The starting design is a 92-residue helical minibinder, and its target is an HMA domain-containing protein from Pseudomonadota.

Starting design: SNYAAYMLLMLKRYIKDEEIREAFRKSNKEFMKLIREPGDSLSEETERRIRRAMEEFFEEFRRLVEAGEKDLEKYRRIREKFIRRVREILNN

Target: MTTLTIPDMHCGKCRASVEAALRGLEQVRDVCFDAEARLAHVIGDASDPTLIAVLNDIGFDAQIQP

Folding the sequences together gives this model.
Amino acid sequence: MTTLTIPDMHCGKCRASVEAALRGLEQVRDVCFDAEARLAHVIGDASDPTLIAVLNDIGFDAQIQP
Amino acid sequence: SNYAAYMLLMLKRYIKDEEIREAFRKSNKEFMKLIREPGDSLSEETERRIRRAMEEFFEEFRRLVEAGEKDLEKYRRIREKFIRRVREILNN
């Protein structure tokens, strides 16, 4: 499980966009959110750079949370 | 009105040059920063106007790519026009 911090994910439309991008990756099996903490928990085999790249593609900064 | 799906389609299908891809990502980032502030409070009419502006920008961007345009300044100019239009819509 990889946890991402996504500072700009503060509305329902933002979360939906992030969710669609992450779930669109073949290597991602599941995503769940802590919207108040602006966290996404990603389950699957996608690498950290792959997760960061897809969010950057749609205009969101993201950081891996250790 | 799924902006993310259209952005990913543009990058997957049309934009291959890495410098041009970065120019497009910058446009996506600037756009998302503008629309996050009002969030879910935008009227249906305002959202429709913004979606139309974004579709026109993606079409202009795609046309430059298909024409083989390499001058990053031309991509910057259409980004600035697009961002200016979105700001104007949000102020109405």
């Amino acid at each position: 499980m990889t946890t991402l911090t996504i500072p700009d994910m503060h509305c329902g439309k933002c979360r939906a966009s992030v969710e669609a991008a992450l779930r669109g990756l073949e290597q991602v099996r599941d995503v769940c959110f802590d919207a108040e903490a602006r966290l996404a928990h990603v389950i699957g085999d996608a690498s950290d750079p792959t997760l960061i790249a897809v969010l950057n593609d749609i205009g969101f900064d993201a950081q891996i949370q250790p | 009105s799924n902006y993310a799906a259209y952005m990913l389609l543009m990058l997957k299908r049309y934009i291959k040059d890495e410098e041009i891809r970065e120019a497009f990502r910058k446009s996506n980032k600037e756009f998302m920063k503008l629309i996050r502030e009002p969030g879910d409070s935008l009227s249906e009419e305002t959202e429709r106007r913004i979606r139309r502006a974004m579709e026109e920008f993606f079409e202009e961007f795609r046309r430059l790519v298909e024409a083989g345009e390499k001058d990053l300044e031309k991509y910057r100019r259409i980004r600035e026009k697009f961002i200016r239009r979105v700001r104007e819509i949000l102020n109405n």

All structures and binding effects described here are computed, and none is measured.

The binder's first helix lays Ala4, Met7, Leu8 and Leu11 against a helical surface formed by target Ser17, Ala21, Val54, Asp57 and Ile58. Its second helix runs from target Asp57 across the loops bearing target Phe60 and Asp8. A binder loop and the third helix meet target Gly12 and Lys13. Substitutions are always in the binder, and the parent sequence is the best design so far.

Problem: In the second helix, Lys29 rests on target Gly59 and forms a salt bridge with target Asp61, while Glu37 makes no steady contact. How is Lys29→Trp + Glu37→Thr predicted to fare against the starting design?

Solution: It fares better, and both substitutions are kept. Trp29 lies against target Gly59, Phe60 and Asp61 and hydrogen-bonds to the backbone of target Asn56. Binder Arg36 gains a hydrogen bond to the backbone of target Gly59. A broad ring covering this loop probably outweighs the lost salt bridge, though Thr37 may contribute.

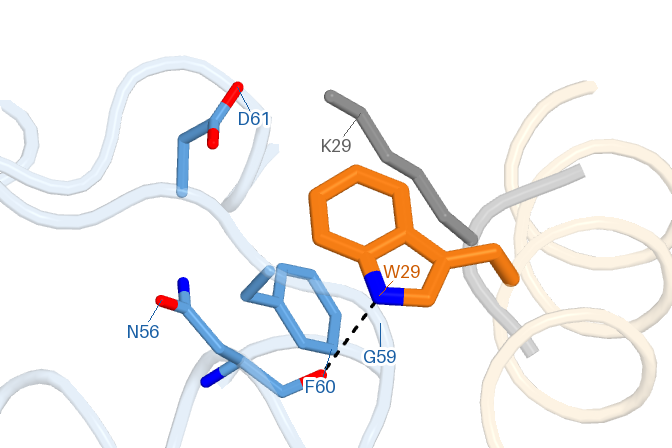
Lys29→Trp, with the old side chain in gray, the new one in orange, and target Asn56, Gly59, Phe60 and Asp61 in blue. Each close-up shows one of several predicted models, with close polar atoms joined by dashes; the text counts only contacts that most of the models share.

Problem: Binder Ala5, Glu19 and Arg51, one in each helix, have no steady target contacts. Is Ala5→Glu + Glu19→Arg + Arg51→Glu predicted to bind worse than the parent sequence?

Solution: No, better, and all three carry forward. Glu5 touches target Ala20, while the other two remain off the interface. That small contact does not clearly explain the gain.

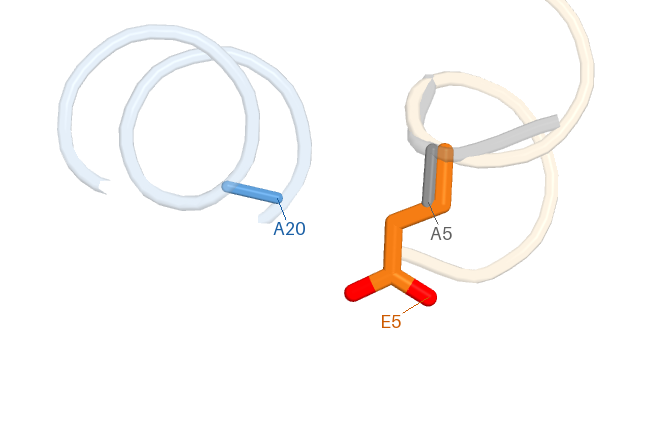
Ala5→Glu beside target Ala20.

Problem: Glu47, in the third helix, leans on target Lys13 and pairs with its charge. Binder Pro38 has no lasting contact. How does predicted binding shift, if at all, with Pro38→Lys + Glu47→Asp?

Solution: It shifts upward, making this variant the parent sequence. The shorter Asp47 keeps the salt bridge, and Lys38 finds no partner. Removing proline may steady the second helix, but no new contact accounts for the result.

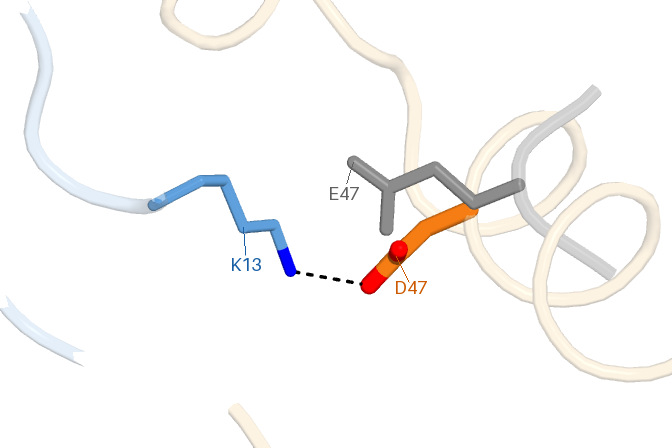
Glu47→Asp beside target Lys13.

Problem: Binder Glu5 only grazes target Ala20, while Arg36 lies against target Asp8, His10 and Cys14, forming a salt bridge with the aspartate. Is predicted binding preserved, improved or reduced following Glu5→Ala + Arg36→Glu?

Solution: Greatly reduced, so the parent sequence stays. Ala5 has no steady contact. Glu36 still touches target His10 but puts a negative charge near target Asp8. Repulsion is a likely cause, even though binder Lys33 takes over the salt bridge.

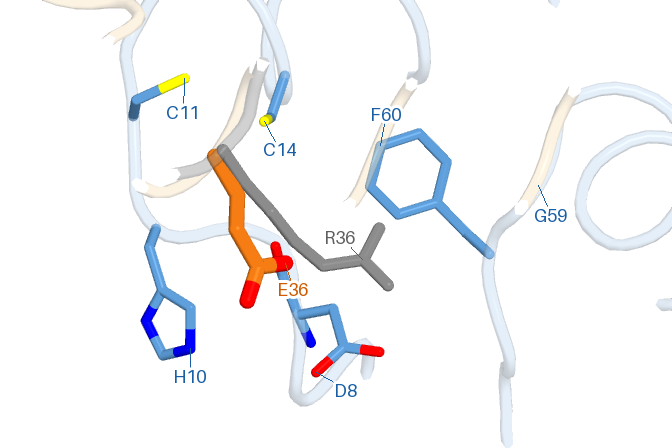
Arg36→Glu among target Asp8, His10 and Cys14.

Problem: At the binder's N-terminus, Ser1 has no regular partner and Tyr3 rests on target Lys13. What predicted verdict would you give Ser1→Gln + Tyr3→Asp?

Solution: Very unfavorable, and neither is kept. Asp3 forms a salt bridge with target Lys13 and Gln1 brushes target Ala16, but binder Leu8 loses target Asp57. An exposed charge pair may be a poor replacement for a ring against the lysine's hydrocarbon chain.

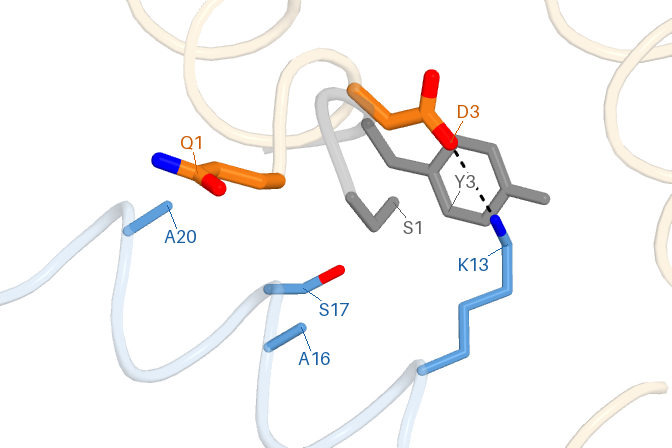
Ser1→Gln + Tyr3→Asp near target Lys13, Ala16, Ser17 and Ala20.

Problem: Binder Ala4 and Met7 both touch target Ile58, and Ala4 also meets target Ser17. Is the target expected to be bound less tightly after Ala4→Gly + Met7→Glu?

Solution: Yes, far less tightly, and the variant is dropped. Gly4 only skims target Ala20, Glu7 makes no steady contact, and binder Leu8 loses target Asp57. Stripping nonpolar cover from target Ile58 probably hurts, and glycine may also loosen the helix.

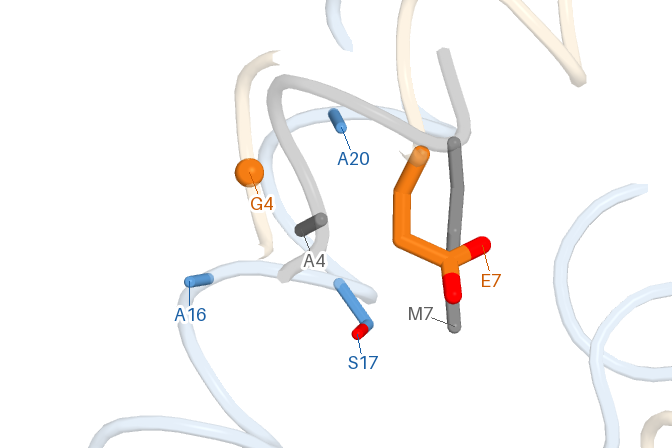
Ala4→Gly + Met7→Glu near target Ala16, Ser17 and Ala20, with the old binder laid onto the new pose.

Problem: Binder Arg25 lies against target Asp57 in a salt bridge, and binder Asp47 pairs with target Lys13. How does Arg25→His + Asp47→Leu fare in the prediction?

Solution: It fares far worse and is set aside. The binder cannot be placed reliably, so its new contacts are unknown. Mostly neutral histidine and nonpolar leucine presumably give up both salt bridges.

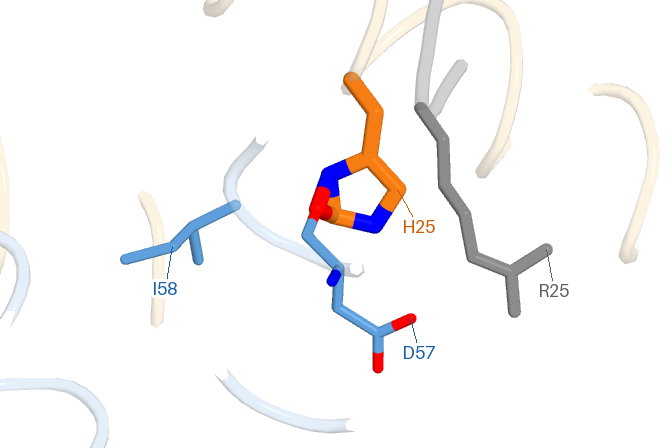
Arg25→His near target Asp57 and Ile58.

Problem: Binder Met7 touches target Ile58, Leu8 nestles among target Ala21, Val54, Asp57 and Ile58, and Arg36 meets target Asp8, His10 and Cys14. Is Met7→Glu + Leu8→Phe + Arg36→Tyr predicted to bind worse than the parent sequence?

Solution: Yes, much worse, and it is discarded. No dependable arrangement emerges. A charge beside a nonpolar patch, crowding at position 8 and a lost salt bridge could each contribute.

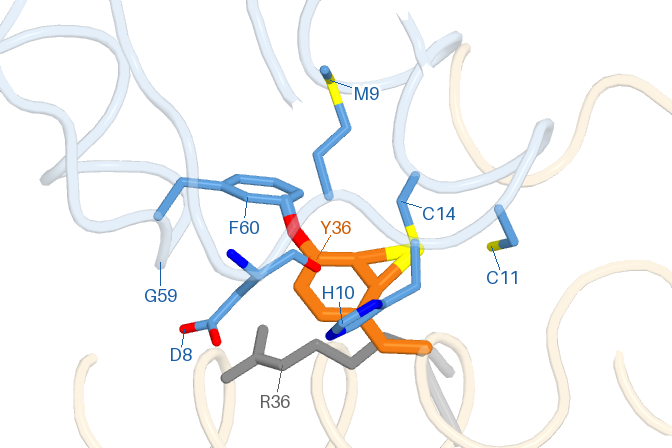
Arg36→Tyr among target Asp8, His10, Cys14 and Phe60.

Problem: Binder Arg25 and Asp47 pair with target Asp57 and Lys13, respectively. How does computed binding shift, if at all, with Arg25→Phe + Asp47→Glu?

Solution: It shifts sharply downward, and the parent sequence stands. The binder's placement is uncertain. Glu47 pairs with target Lys13 in earlier designs, so suspicion falls mainly on Phe25, which offers target Asp57 no opposite charge.

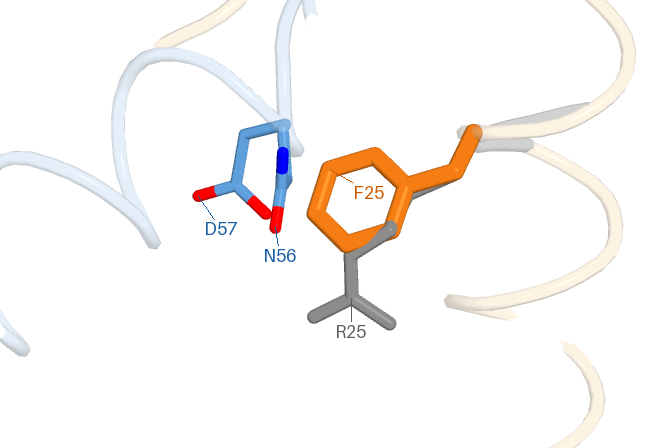
Arg25→Phe near target Asn56 and Asp57, with the variant laid onto the earlier design's pose.

Problem: Binder Ala4, Leu8 and Asn28 all touch target Ile58, and Asn28 hydrogen-bonds to the backbone of target Asp57. Is modelled binding preserved, improved or reduced following Ala4→Phe + Leu8→Lys + Asn28→Trp?

Solution: Severely reduced, and none is retained. With no trustworthy model of the complex, the cause is open. Two large rings may overfill this close-fitting region, while lysine would bring charge into a largely nonpolar site.

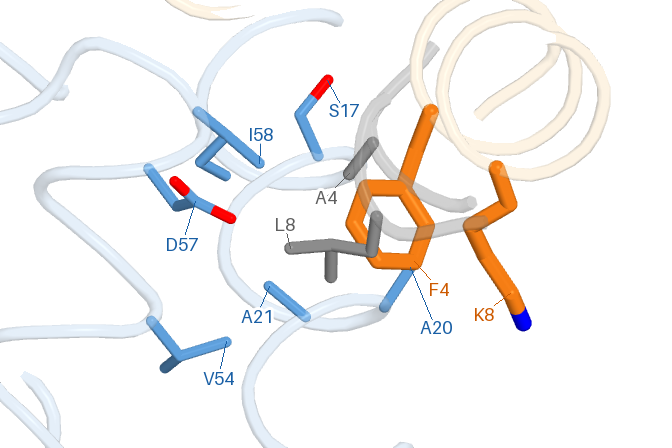
Ala4→Phe + Leu8→Lys facing target Ser17, Ala21, Val54 and Ile58.

Problem: Binder Leu8 sits by target Val54 and Ile58, Trp29 covers the target's Gly59 loop, and Asp47 pairs with target Lys13. What predicted verdict would you give Leu8→Tyr + Trp29→Lys + Asp47→Glu?

Solution: Strongly unfavorable; the variant has no convincing fit and is rejected. Lys29 and Glu47 restore starting residues, possibly undoing earlier gains. Since the starting design does settle on the target with both, the bulky, more polar Tyr8 is a likely further burden.

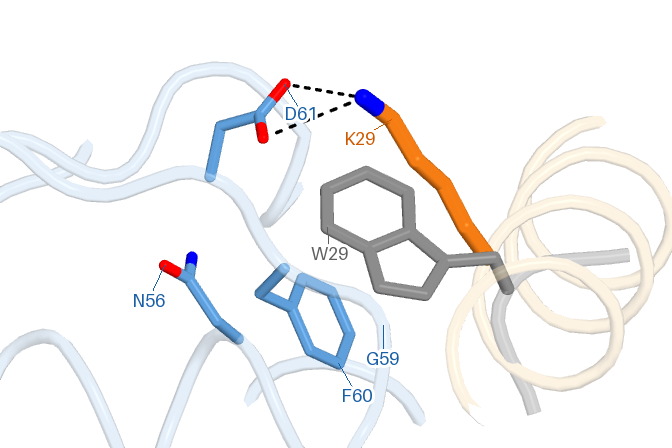
Trp29→Lys beside target Asn56, Gly59, Phe60 and Asp61.

Problem: Binder Ala4 meets target Ser17 and Ile58, Trp29 spans target Gly59 to Asp61, and Arg36 pairs with target Asp8. Is the target expected to be bound less tightly after Ala4→His + Trp29→His + Arg36→His?

Solution: Yes, much less tightly, so the parent sequence remains. His4 adds target Ala20. His29 touches target Gly59 and hydrogen-bonds to target Asp61, but misses target Asn56 and Phe60. His36 keeps target Asp8 and His10, while the salt bridge passes to binder Lys33. Binder Asn28 also slips off target Ile58. Histidine probably lacks the breadth of tryptophan and the reach and charge of arginine.

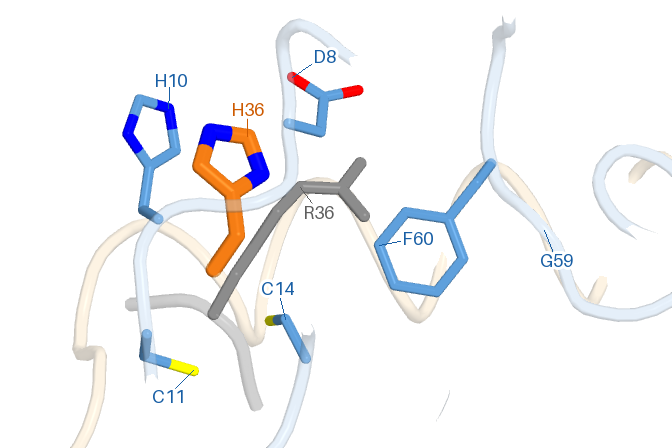
Arg36→His among target Asp8, His10 and Cys14.

Problem: Binder Met7 rests on target Ile58, and Leu42, in a binder loop, just brushes target Lys13. How is Met7→Trp + Leu42→Gln predicted to fare?

Solution: It fares far worse and is not carried forward. Neither new side chain holds a target contact, and binder Arg25 no longer lies snugly against target Asp57. Flexible methionine may fit where a rigid ring cannot, although losing Leu42 could matter too.

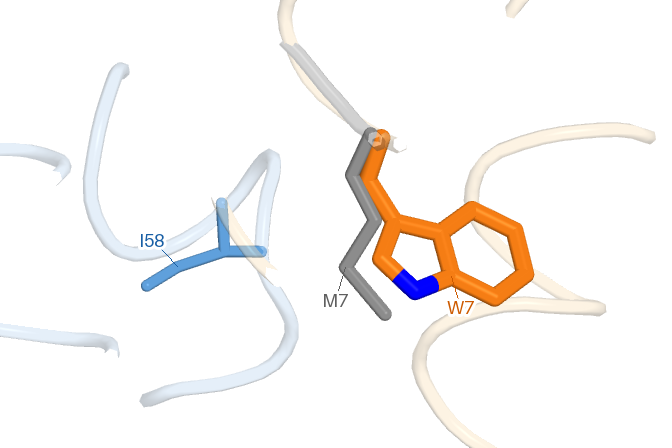
Met7→Trp near target Ile58.

Problem: In the second helix, Arg25 pairs with target Asp57 and Met32 leans on target Phe60. Is Arg25→Gln + Met32→Ile predicted to bind worse than the parent sequence?

Solution: Yes, far worse, and it is dropped. Gln25 hydrogen-bonds to target Asp57, and Ile32 touches target Gly59 and Phe60. Binder Arg21 and Lys33 gain salt bridges to target Asp57 and Asp8, but binder Trp29 loses target Asn56, Phe60 and Asp61. Either substitution may displace the tryptophan, at a cost the new charge pairs apparently cannot repay.

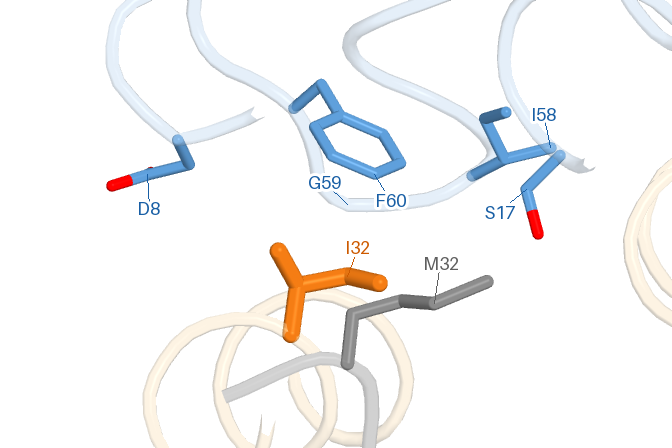
Met32→Ile near target Ile58, Gly59 and Phe60.

Problem: Binder Leu8 contacts target Ala21, Val54, Asp57 and Ile58, while binder Ile35 rests on target Lys13. How does predicted binding shift, if at all, with Leu8→Glu + Ile35→Phe?

Solution: It shifts steeply downward, and neither is kept. No reliable binding position emerges. Glutamate would sit among nonpolar groups and beside a like charge, a plausible cause, though the larger Phe35 may also interfere.

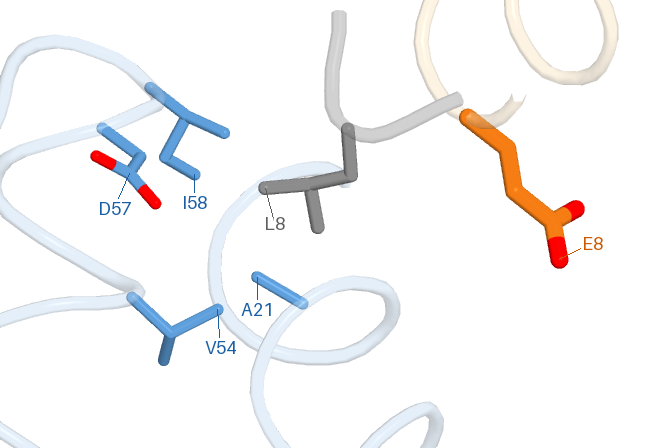
Leu8→Glu among target Ala21, Val54, Asp57 and Ile58, with the variant laid onto the earlier design's pose.

Problem: Binder Ala4 touches target Ser17 and Ile58. Asp40, in a binder loop, meets target Cys11 and hydrogen-bonds to the backbone of target Gly12. Is the target expected to be bound less tightly after Ala4→Val + Asp40→Glu?

Solution: No, about equally tightly, and the parent sequence is retained. Val4 adds target Ala20 and Ala21, and Glu40 preserves the loop contacts, but binder Leu8 loses target Asp57. The gains and the loss may cancel.

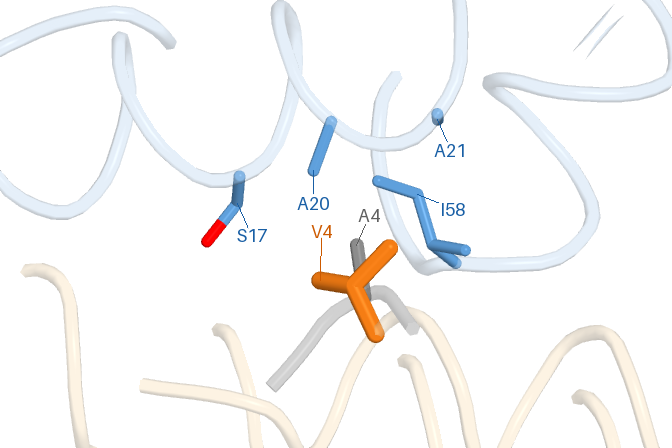
Ala4→Val facing target Ser17, Ala20, Ala21 and Ile58.

The best design overall carries Ala5→Glu + Glu19→Arg + Lys29→Trp + Glu37→Thr + Pro38→Lys + Glu47→Asp + Arg51→Glu. It is predicted to bind far better than the starting design, with a confidently modelled interface.

Final sequence: SNYAEYMLLMLKRYIKDERIREAFRKSNWEFMKLIRTKGDSLSEETDRRIERAMEEFFEEFRRLVEAGEKDLEKYRRIREKFIRRVREILNN

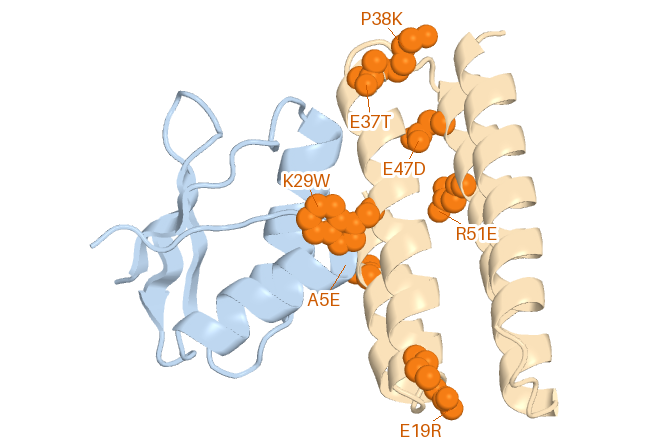
The final complex, with the target pale blue, the binder pale orange and side chains that differ from the start as orange spheres.

The predictions favor nonpolar cover around target Ile58: a small residue such as alanine or valine at binder position 4, flexible Met7 and aliphatic Leu8. Along the target's stretch from Asn56 to Asp61, they favor the binder's broad Trp29 ring, with Met32 alongside and Asn28 bonding to the target backbone. They also favor matched charges, with binder Arg25 facing target Asp57, binder Arg36 facing target Asp8, and binder Asp47 facing target Lys13. Binder Tyr3 and Ile35 flank that lysine, and either acidic residue at position 40 can reach the target's Gly12 backbone.

Because the substitutions come in groups, these preferences are inferences. The predictions disfavor variants that put charges or large rings at positions 7 and 8, remove either interface arginine, or replace or dislodge Trp29, even when new salt bridges form elsewhere.